# Substitutions in a nanobody against a PhoU domain-containing protein

The target is a PhoU domain-containing protein from Frankiaceae.

Target sequence: MDDLDAAIAAADADYRRTASAHSQTTDRLVSLLATRIARDVRRVGAFRDATEIGVDSDHQLDVVCTLTAVLADRDGDPAVEQLAAQIRADLLRIGDTGHFHADNRLLQLPRTTSTIRRRQAHAVRPVHAPDCRRD

Starting nanobody, numbered sequentially along the chain: QVQLQESGGGLVEAGGSLRLSCLGSGLFSSLKRNGWFRQAPGKEREFVASIFSRGGYTNYADSVKGRFTISRDNAKNTVYLQMSSLKPEDTAVYYCAGIPRTIFSVWGQGTQVTVSS

Co-folded model of the target and the binder:
Amino acid sequence: MDDLDAAIAAADADYRRTASAHSQTTDRLVSLLATRIARDVRRVGAFRDATEIGVDSDHQLDVVCTLTAVLADRDGDPAVEQLAAQIRADLLRIGDTGHFHADNRLLQLPRTTSTIRRRQAHAVRPVHAPDCRRD
Amino acid sequence: QVQLQESGGGLVEAGGSLRLSCLGSGLFSSLKRNGWFRQAPGKEREFVASIFSRGGYTNYADSVKGRFTISRDNAKNTVYLQMSSLKPEDTAVYYCAGIPRTIFSVWGQGTQVTVSS
């Protein structure tokens, strides 16, 4: 018999259960913070269509973009610096969750009008995805 | 001012790996973003992956996340796409592309990748 093996298995099961619950609450928090960030970013007219932002190692806004376009970056647009200050607290809080790492510093911005857009897409829906190619 | 040329395509079995290279000439360092797109027969060209020159931010299509890795070597003016766990549905012509200012407007000629089952 191996009471130690059973104790390890039980502790591992509890560890995995707790890790899963923590991951779910982290995802929820990040999603809500990203939603607030998206609202603030899209209030800048030139960034209305932004779907992603790049965040540097200091948790500052660095790039505003879509999947296929660069709308602005910190070197070329002083609006990025002002917006960076406005959203910094939310970016820091996302960073505290461990969400940002070497291959995940491009924060996805949720759609804030998805219900309205879904109705419009159903009524006059394009048959193709947004054009991300050039020939 | 910038020209892109893909290489490294070929025939590979499902589950295999392949590394695509995209060599840039001219003002390669002026590109703000590099990307890989692919086009399967009878389908529209689709986004695969991108990397920013600023900050090294990366993005991937959901269909390739965890299997493909994009990287950039500025000393060699080259962008790579490391593909692993390849599937028959990855069969396509792969295009390297670049953003000089706002949108992808610099394109390579494409390299064929064929994944056999």

Every structure and binding outcome here is computed rather than measured.

## Ile99 to Tyr

Changing the binder's Ile99 to Tyr gives a far poorer predicted binder. In the starting design, this CDR3 isoleucine rests against the target's Ala69 and Val70. The candidate cannot be placed reliably, perhaps because an aromatic ring is too bulky for that small nonpolar patch.

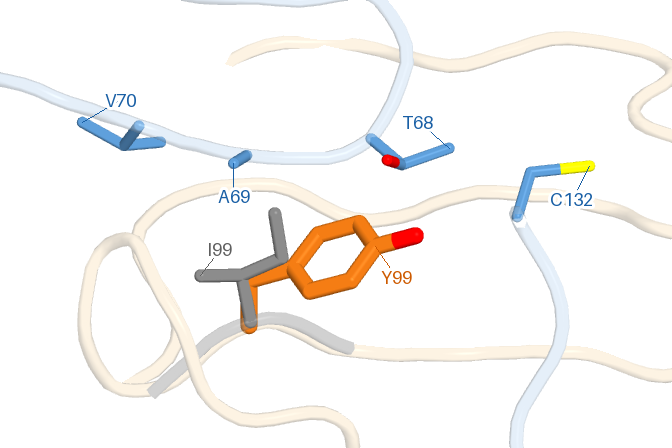
Ile99 to Tyr on the earlier pose, with the old side chain gray, the new one orange and target residues, including Ala69 and Val70, blue. Each close-up shows one of several predicted models, with close polar atoms joined by dashes; the text follows the consensus of the predictions, so the two can differ.

## Ile99 to Leu

Ile99 to Leu brings a large predicted loss. Leucine matches isoleucine in size and hydrophobicity, yet no dependable complex emerges. The fit against the target's Ala69 and Val70 may depend on isoleucine's branching close to the backbone.

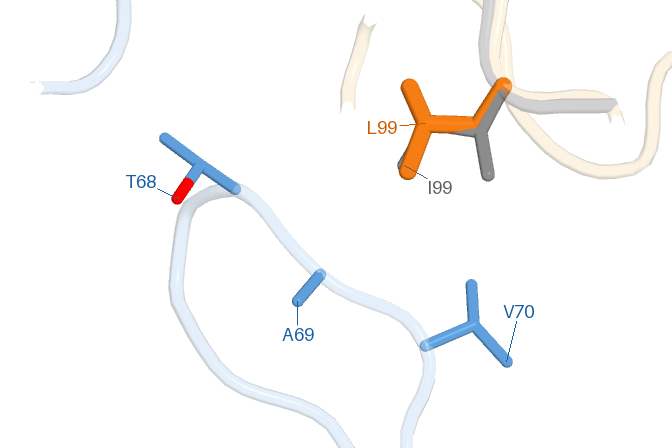
Ile99 to Leu on the earlier pose, beside target Thr68, Ala69 and Val70.

## Phe104 to Trp

With Phe104 to Trp in CDR3, predicted affinity is much lower. The phenyl ring lies against the target's Thr68. A larger indole may not fit there, though the candidate's placement is too uncertain to tell.

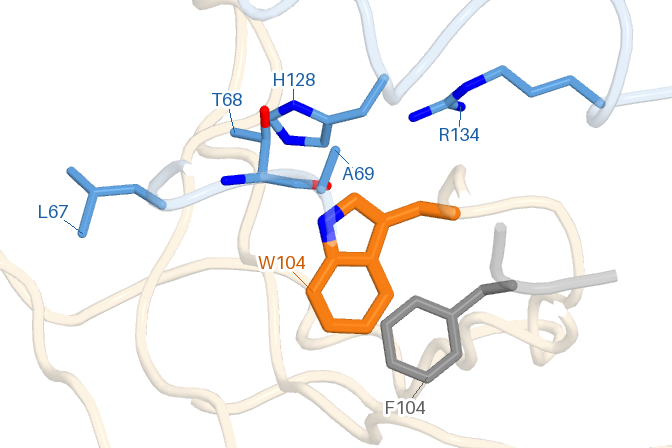
Phe104 to Trp, with target Leu67, Thr68, Ala69 and His128.

## Tyr57 to Phe

Tyr57 to Phe, in CDR2, ranks far worse. Tyrosine contacts the target's Gly54, Val55, Val63, Arg105 and Leu106, and both touches and hydrogen-bonds to its Asp62. Removing just the hydroxyl leaves no reliable binding mode, suggesting that this bond matters.

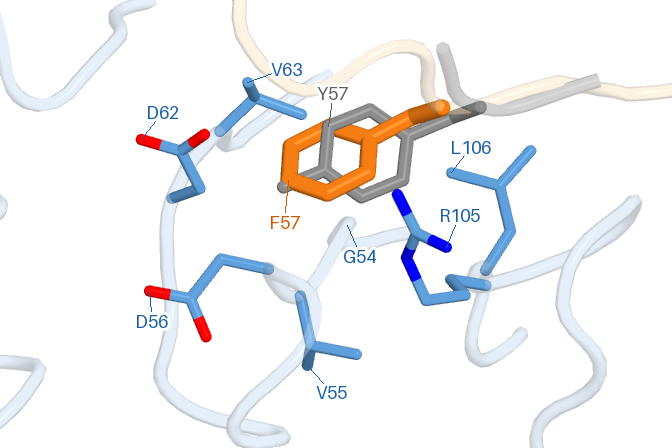
Tyr57 to Phe among target Val55, Asp62, Val63 and Leu106.

## Pro100 to Lys

Pro100 to Lys causes a large predicted loss. This CDR3 proline has no persistent target contact and the candidate has no trustworthy pose, so contacts offer no explanation. Proline's rigidity may help shape the loop.

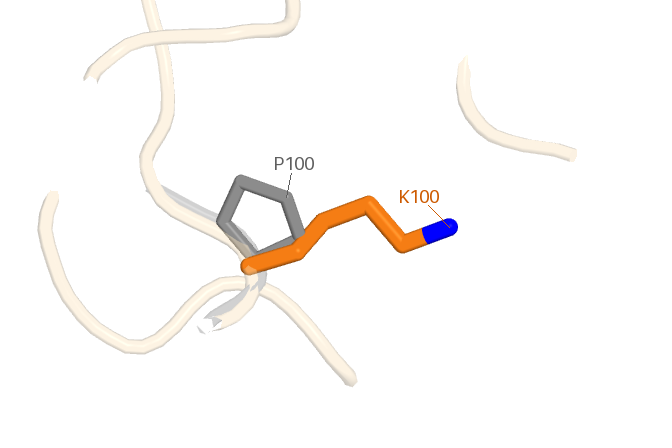
Pro100 to Lys on the earlier pose, with no target residue near enough to draw.

## Ser105 to Trp

The Ser105 to Trp candidate is a much poorer predicted binder. The CDR3 serine makes no lasting contact with the target, and with tryptophan the docking becomes uncertain. The added bulk could disturb the binder's neighboring Phe104, but the contacts do not establish a cause.

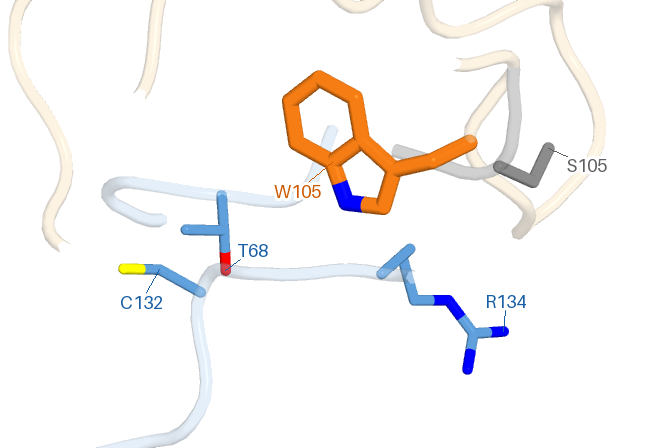
Ser105 to Trp on the earlier pose, near target Thr68, Cys132 and Arg134.

## Arg33 to Asn

Arg33 to Asn, in CDR1, sharply lowers predicted affinity. Arginine hydrogen-bonds to the target backbone at Thr66, Leu67 and Ala69 and leans on Val70. The candidate finds no convincing pose, possibly because the short, polar asparagine cannot reach this surface.

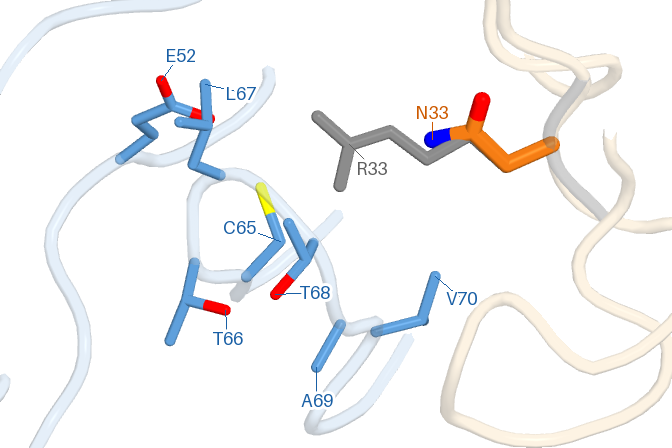
Arg33 to Asn on the earlier pose, facing target Thr66, Leu67, Ala69 and Val70.

## Asn59 to Trp

Asn59 to Trp ranks far worse, leaving the starting design as the incumbent. The CDR2 asparagine hydrogen-bonds to the target's Glu52 and touches its Leu106. With tryptophan the complex is poorly defined, and crowding is a plausible reason.

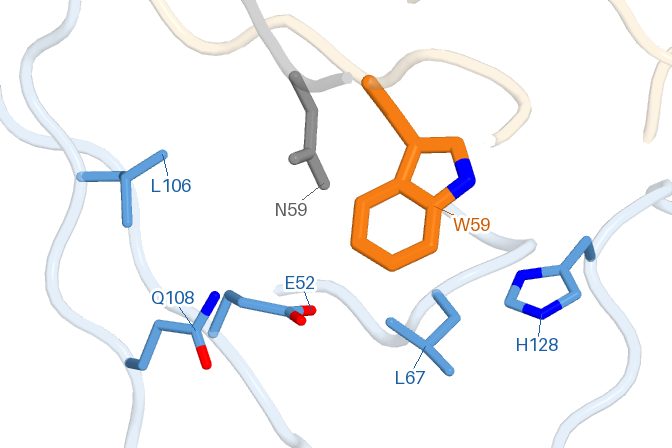
Asn59 to Trp, with target Glu52, Leu67 and Leu106.

## Thr58 to Gln

Thr58 to Gln yields a large predicted gain. The CDR2 threonine only grazes the target's Leu106, whereas glutamine lies against the target's Asn104 and hydrogen-bonds to it through its own backbone. The binder's Arg54 also gains contact with the target's Val63 and Asp73, so the longer polar side chain may help seat the whole loop. This candidate becomes the incumbent.

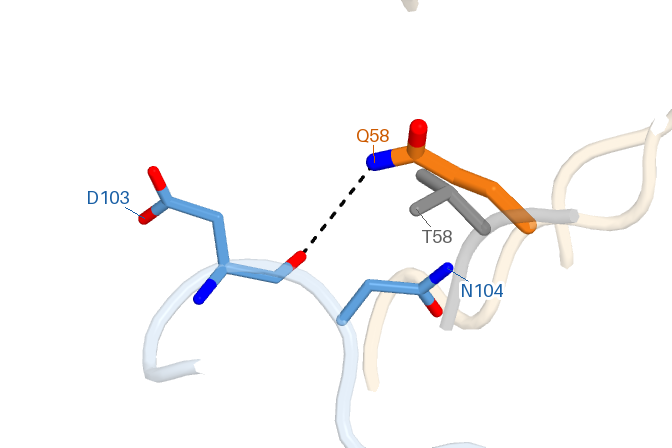
Thr58 to Gln beside target Asp103 and Asn104.

## Phe52 to Val

Predicted affinity falls steeply with Phe52 to Val. The CDR2 ring spans the target's Val63, Cys65 and Val70, while valine reaches only Val70. The binder's Arg33 gains a salt bridge to target Glu52, but its Lys32 loses one to target Asp73, and its Ile99 and Thr102 lose their hold on Val70. The ring thus appears to support contacts in the other loops.

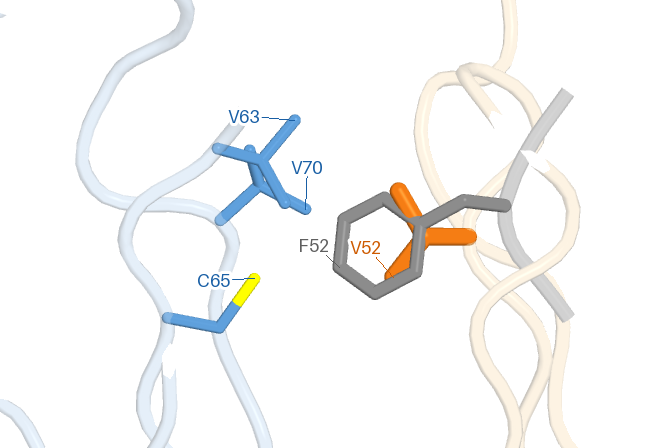
Phe52 to Val, with target Val63, Cys65 and Val70.

## Phe104 to Ser

Phe104 to Ser makes a far poorer predicted binder. The ring that covers the target's Thr68 is gone, and no reliable arrangement remains. Together with the tryptophan result, this suggests a need for a nonpolar group of about phenylalanine's size.

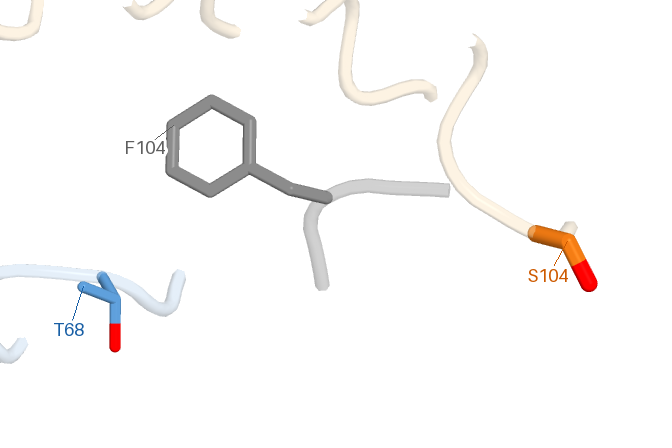
Phe104 to Ser on the earlier pose, next to target Thr68.

## Asn59 to Leu

With Asn59 to Leu, predicted affinity is higher. In the incumbent, asparagine hydrogen-bonds to the target's Glu52 and touches its Leu67 and Leu106. Leucine gives up the bond but nestles against all these residues, and the binder's Trp107 gains contact with target Pro130. A site lined by leucines seems to suit a hydrophobic side chain smaller than tryptophan. Leu59 is carried forward with Gln58.

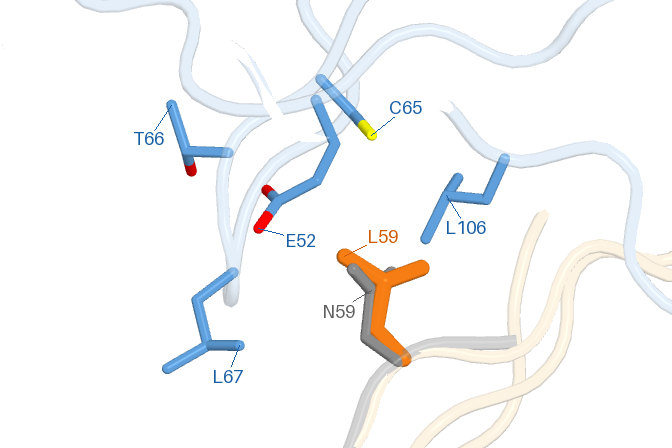
Asn59 to Leu, with the old binder on the new pose, near target Glu52, Leu67 and Leu106.

## Tyr57 to Glu

Tyr57 to Glu ranks far below the incumbent. The candidate lacks the broadly contacting ring and cannot be docked with confidence. Glutamate would probably also put a negative charge near the target's Asp62, where tyrosine offers a hydrogen bond.

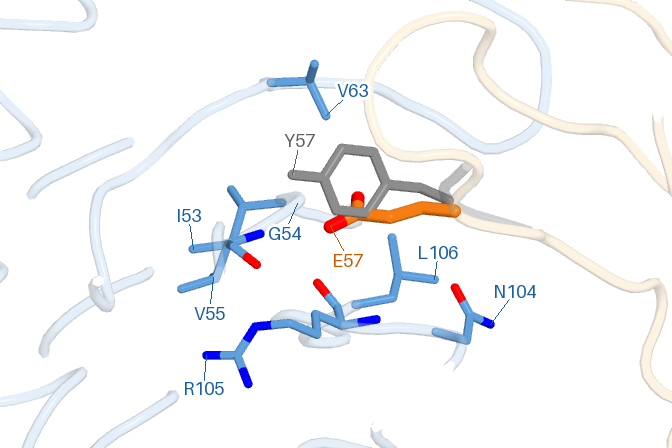
Tyr57 to Glu on the earlier pose, among target Val55, Val63, Arg105 and Leu106.

## Arg33 to Met and Thr102 to His

Together, Arg33 to Met and Thr102 to His give a better predicted binder. Methionine gives up arginine's hydrogen bonds to the target backbone and its contact with Thr68, but still touches Val70. In CDR3, histidine keeps threonine's backbone-to-backbone bond with the target's Val70 and adds hydrogen bonding to that same backbone.

Arginine's bonds are therefore dispensable in this setting, and the earlier asparagine may have lacked length and nonpolar surface. Neither substitution can be credited alone, and both enter the incumbent.

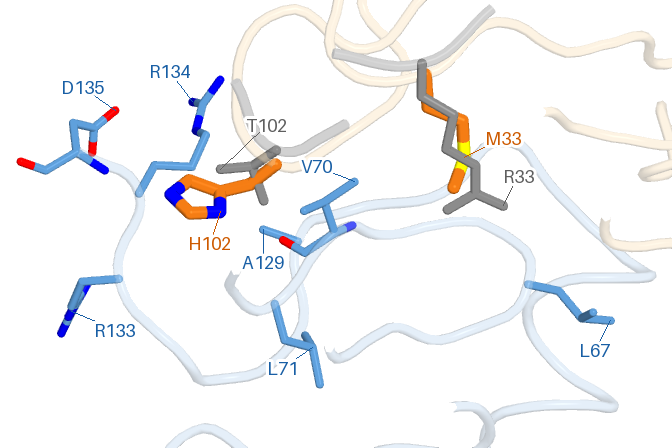
Arg33 to Met and Thr102 to His, with target Leu67, Val70 and Leu71.

## Ile99 to Thr and His102 to Trp

Combining Ile99 to Thr with His102 to Trp produces a predicted loss. Threonine only brushes the target's Val70, where isoleucine covers both Ala69 and Val70. Tryptophan keeps the backbone pairing and touches target Leu71, but lacks histidine's additional bond.

New contacts from the binder's Met33 to target Thr68 and Ala69, and a bond from its Ser50 to the target's Leu67 backbone, do not compensate. Either substitution could be responsible, and neither is kept.

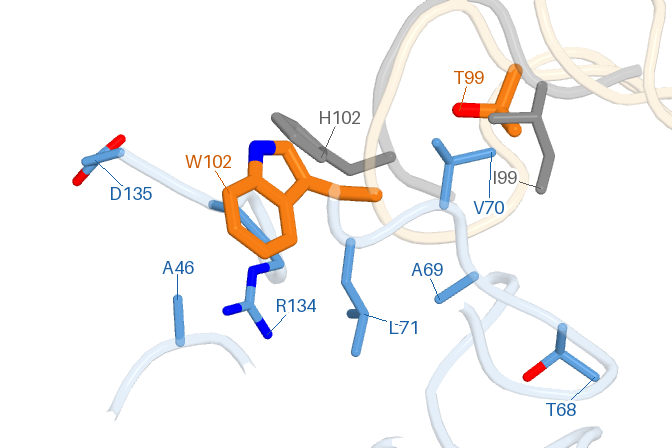
Ile99 to Thr and His102 to Trp, with target Ala69, Val70 and Leu71.

## Phe104 to Arg

Phe104 to Arg lowers predicted affinity greatly. Arginine contacts the target's Asp135 instead of Thr68, and the nanobody shifts. Its Met33 and Ile99 now touch Thr68, but Ile99 leaves target Val70, His102 loses its backbone pairing there, and Gln58 loses a bond to the target's Asp103 backbone. Attraction to the acidic residue may pull the binder out of register.

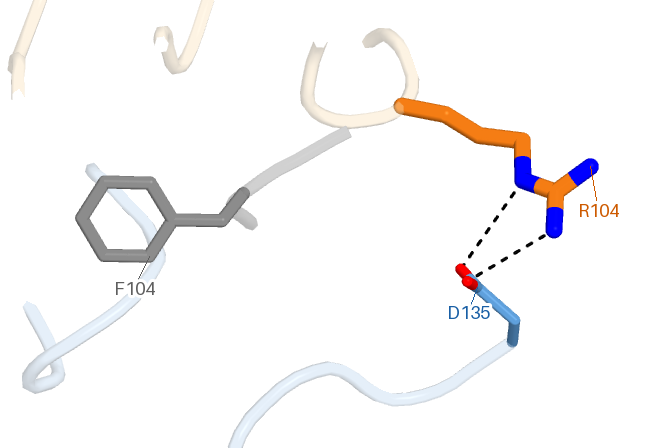
Phe104 to Arg, with the old binder on the new pose, beside target Asp135.

## Tyr57 to Gly

The Tyr57 to Gly candidate ranks far worse. Tyrosine's broad contacts and its bond to target Asp62 vanish, and glycine merely skims the target's Asp103, Asn104 and Leu106. The binder moves: its Phe52 trades target Val70 for Leu106, and its Arg54 no longer rests against target Val63 and Asp73. Tyrosine seems to anchor CDR2.

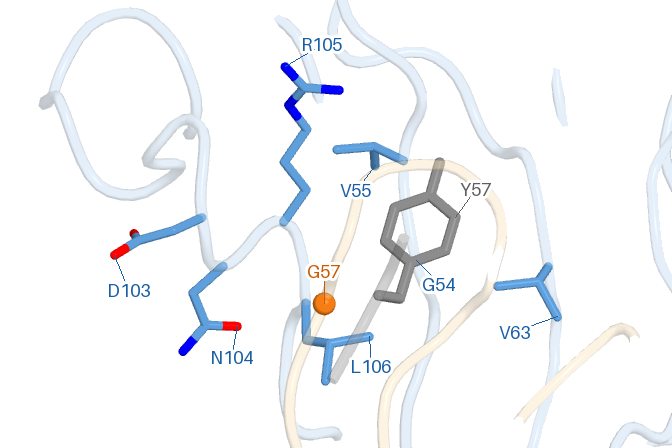
Tyr57 to Gly, with target Val55, Asp103, Asn104 and Leu106.

## The resulting design

The best design carries Arg33 to Met, Thr58 to Gln, Asn59 to Leu and Thr102 to His. It is a far better predicted binder than the start, with a confidently modelled interface.

Final sequence: QVQLQESGGGLVEAGGSLRLSCLGSGLFSSLKMNGWFRQAPGKEREFVASIFSRGGYQLYADSVKGRFTISRDNAKNTVYLQMSSLKPEDTAVYYCAGIPRHIFSVWGQGTQVTVSS

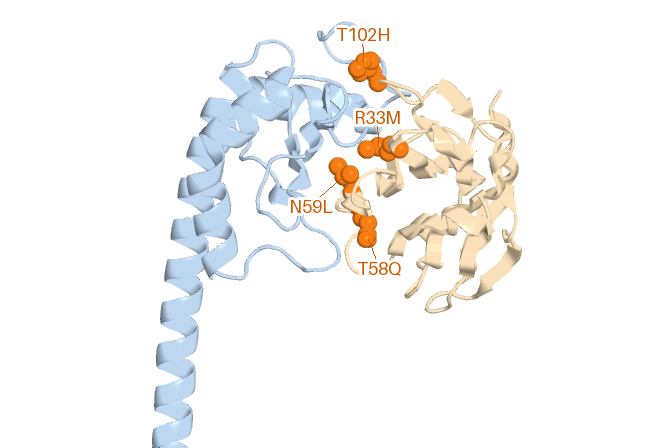
The final complex, with the target pale blue, the binder pale orange and the substituted side chains as orange spheres.

## What this target wants from a binder

In the binder's CDR2, the predictions favor an aromatic ring at 52 over the target's Val63, Cys65 and Val70, and tyrosine at 57, complete with its hydroxyl for target Asp62. They also favor glutamine at 58 against target Asn104, and a medium-sized hydrophobic residue at 59 between target Leu67 and Leu106.

Along the target's Thr68 to Val70 stretch, the preferred binder has isoleucine at 99, phenylalanine at 104, and methionine at 33 paired with histidine at 102. Its Lys32 forms a salt bridge with target Asp73, as does its Arg54 with target Asp62 and Asp75, though neither position is tested by substitution.

The predictions disfavor shrinking the rings at 52, 57 or 104, placing glutamate at 57 or arginine at 104, and introducing tryptophan at 59, 104 or 105. They also count against asparagine at 33, lysine in place of Pro100, and even the conservative exchanges Ile99 to Leu and Tyr57 to Phe.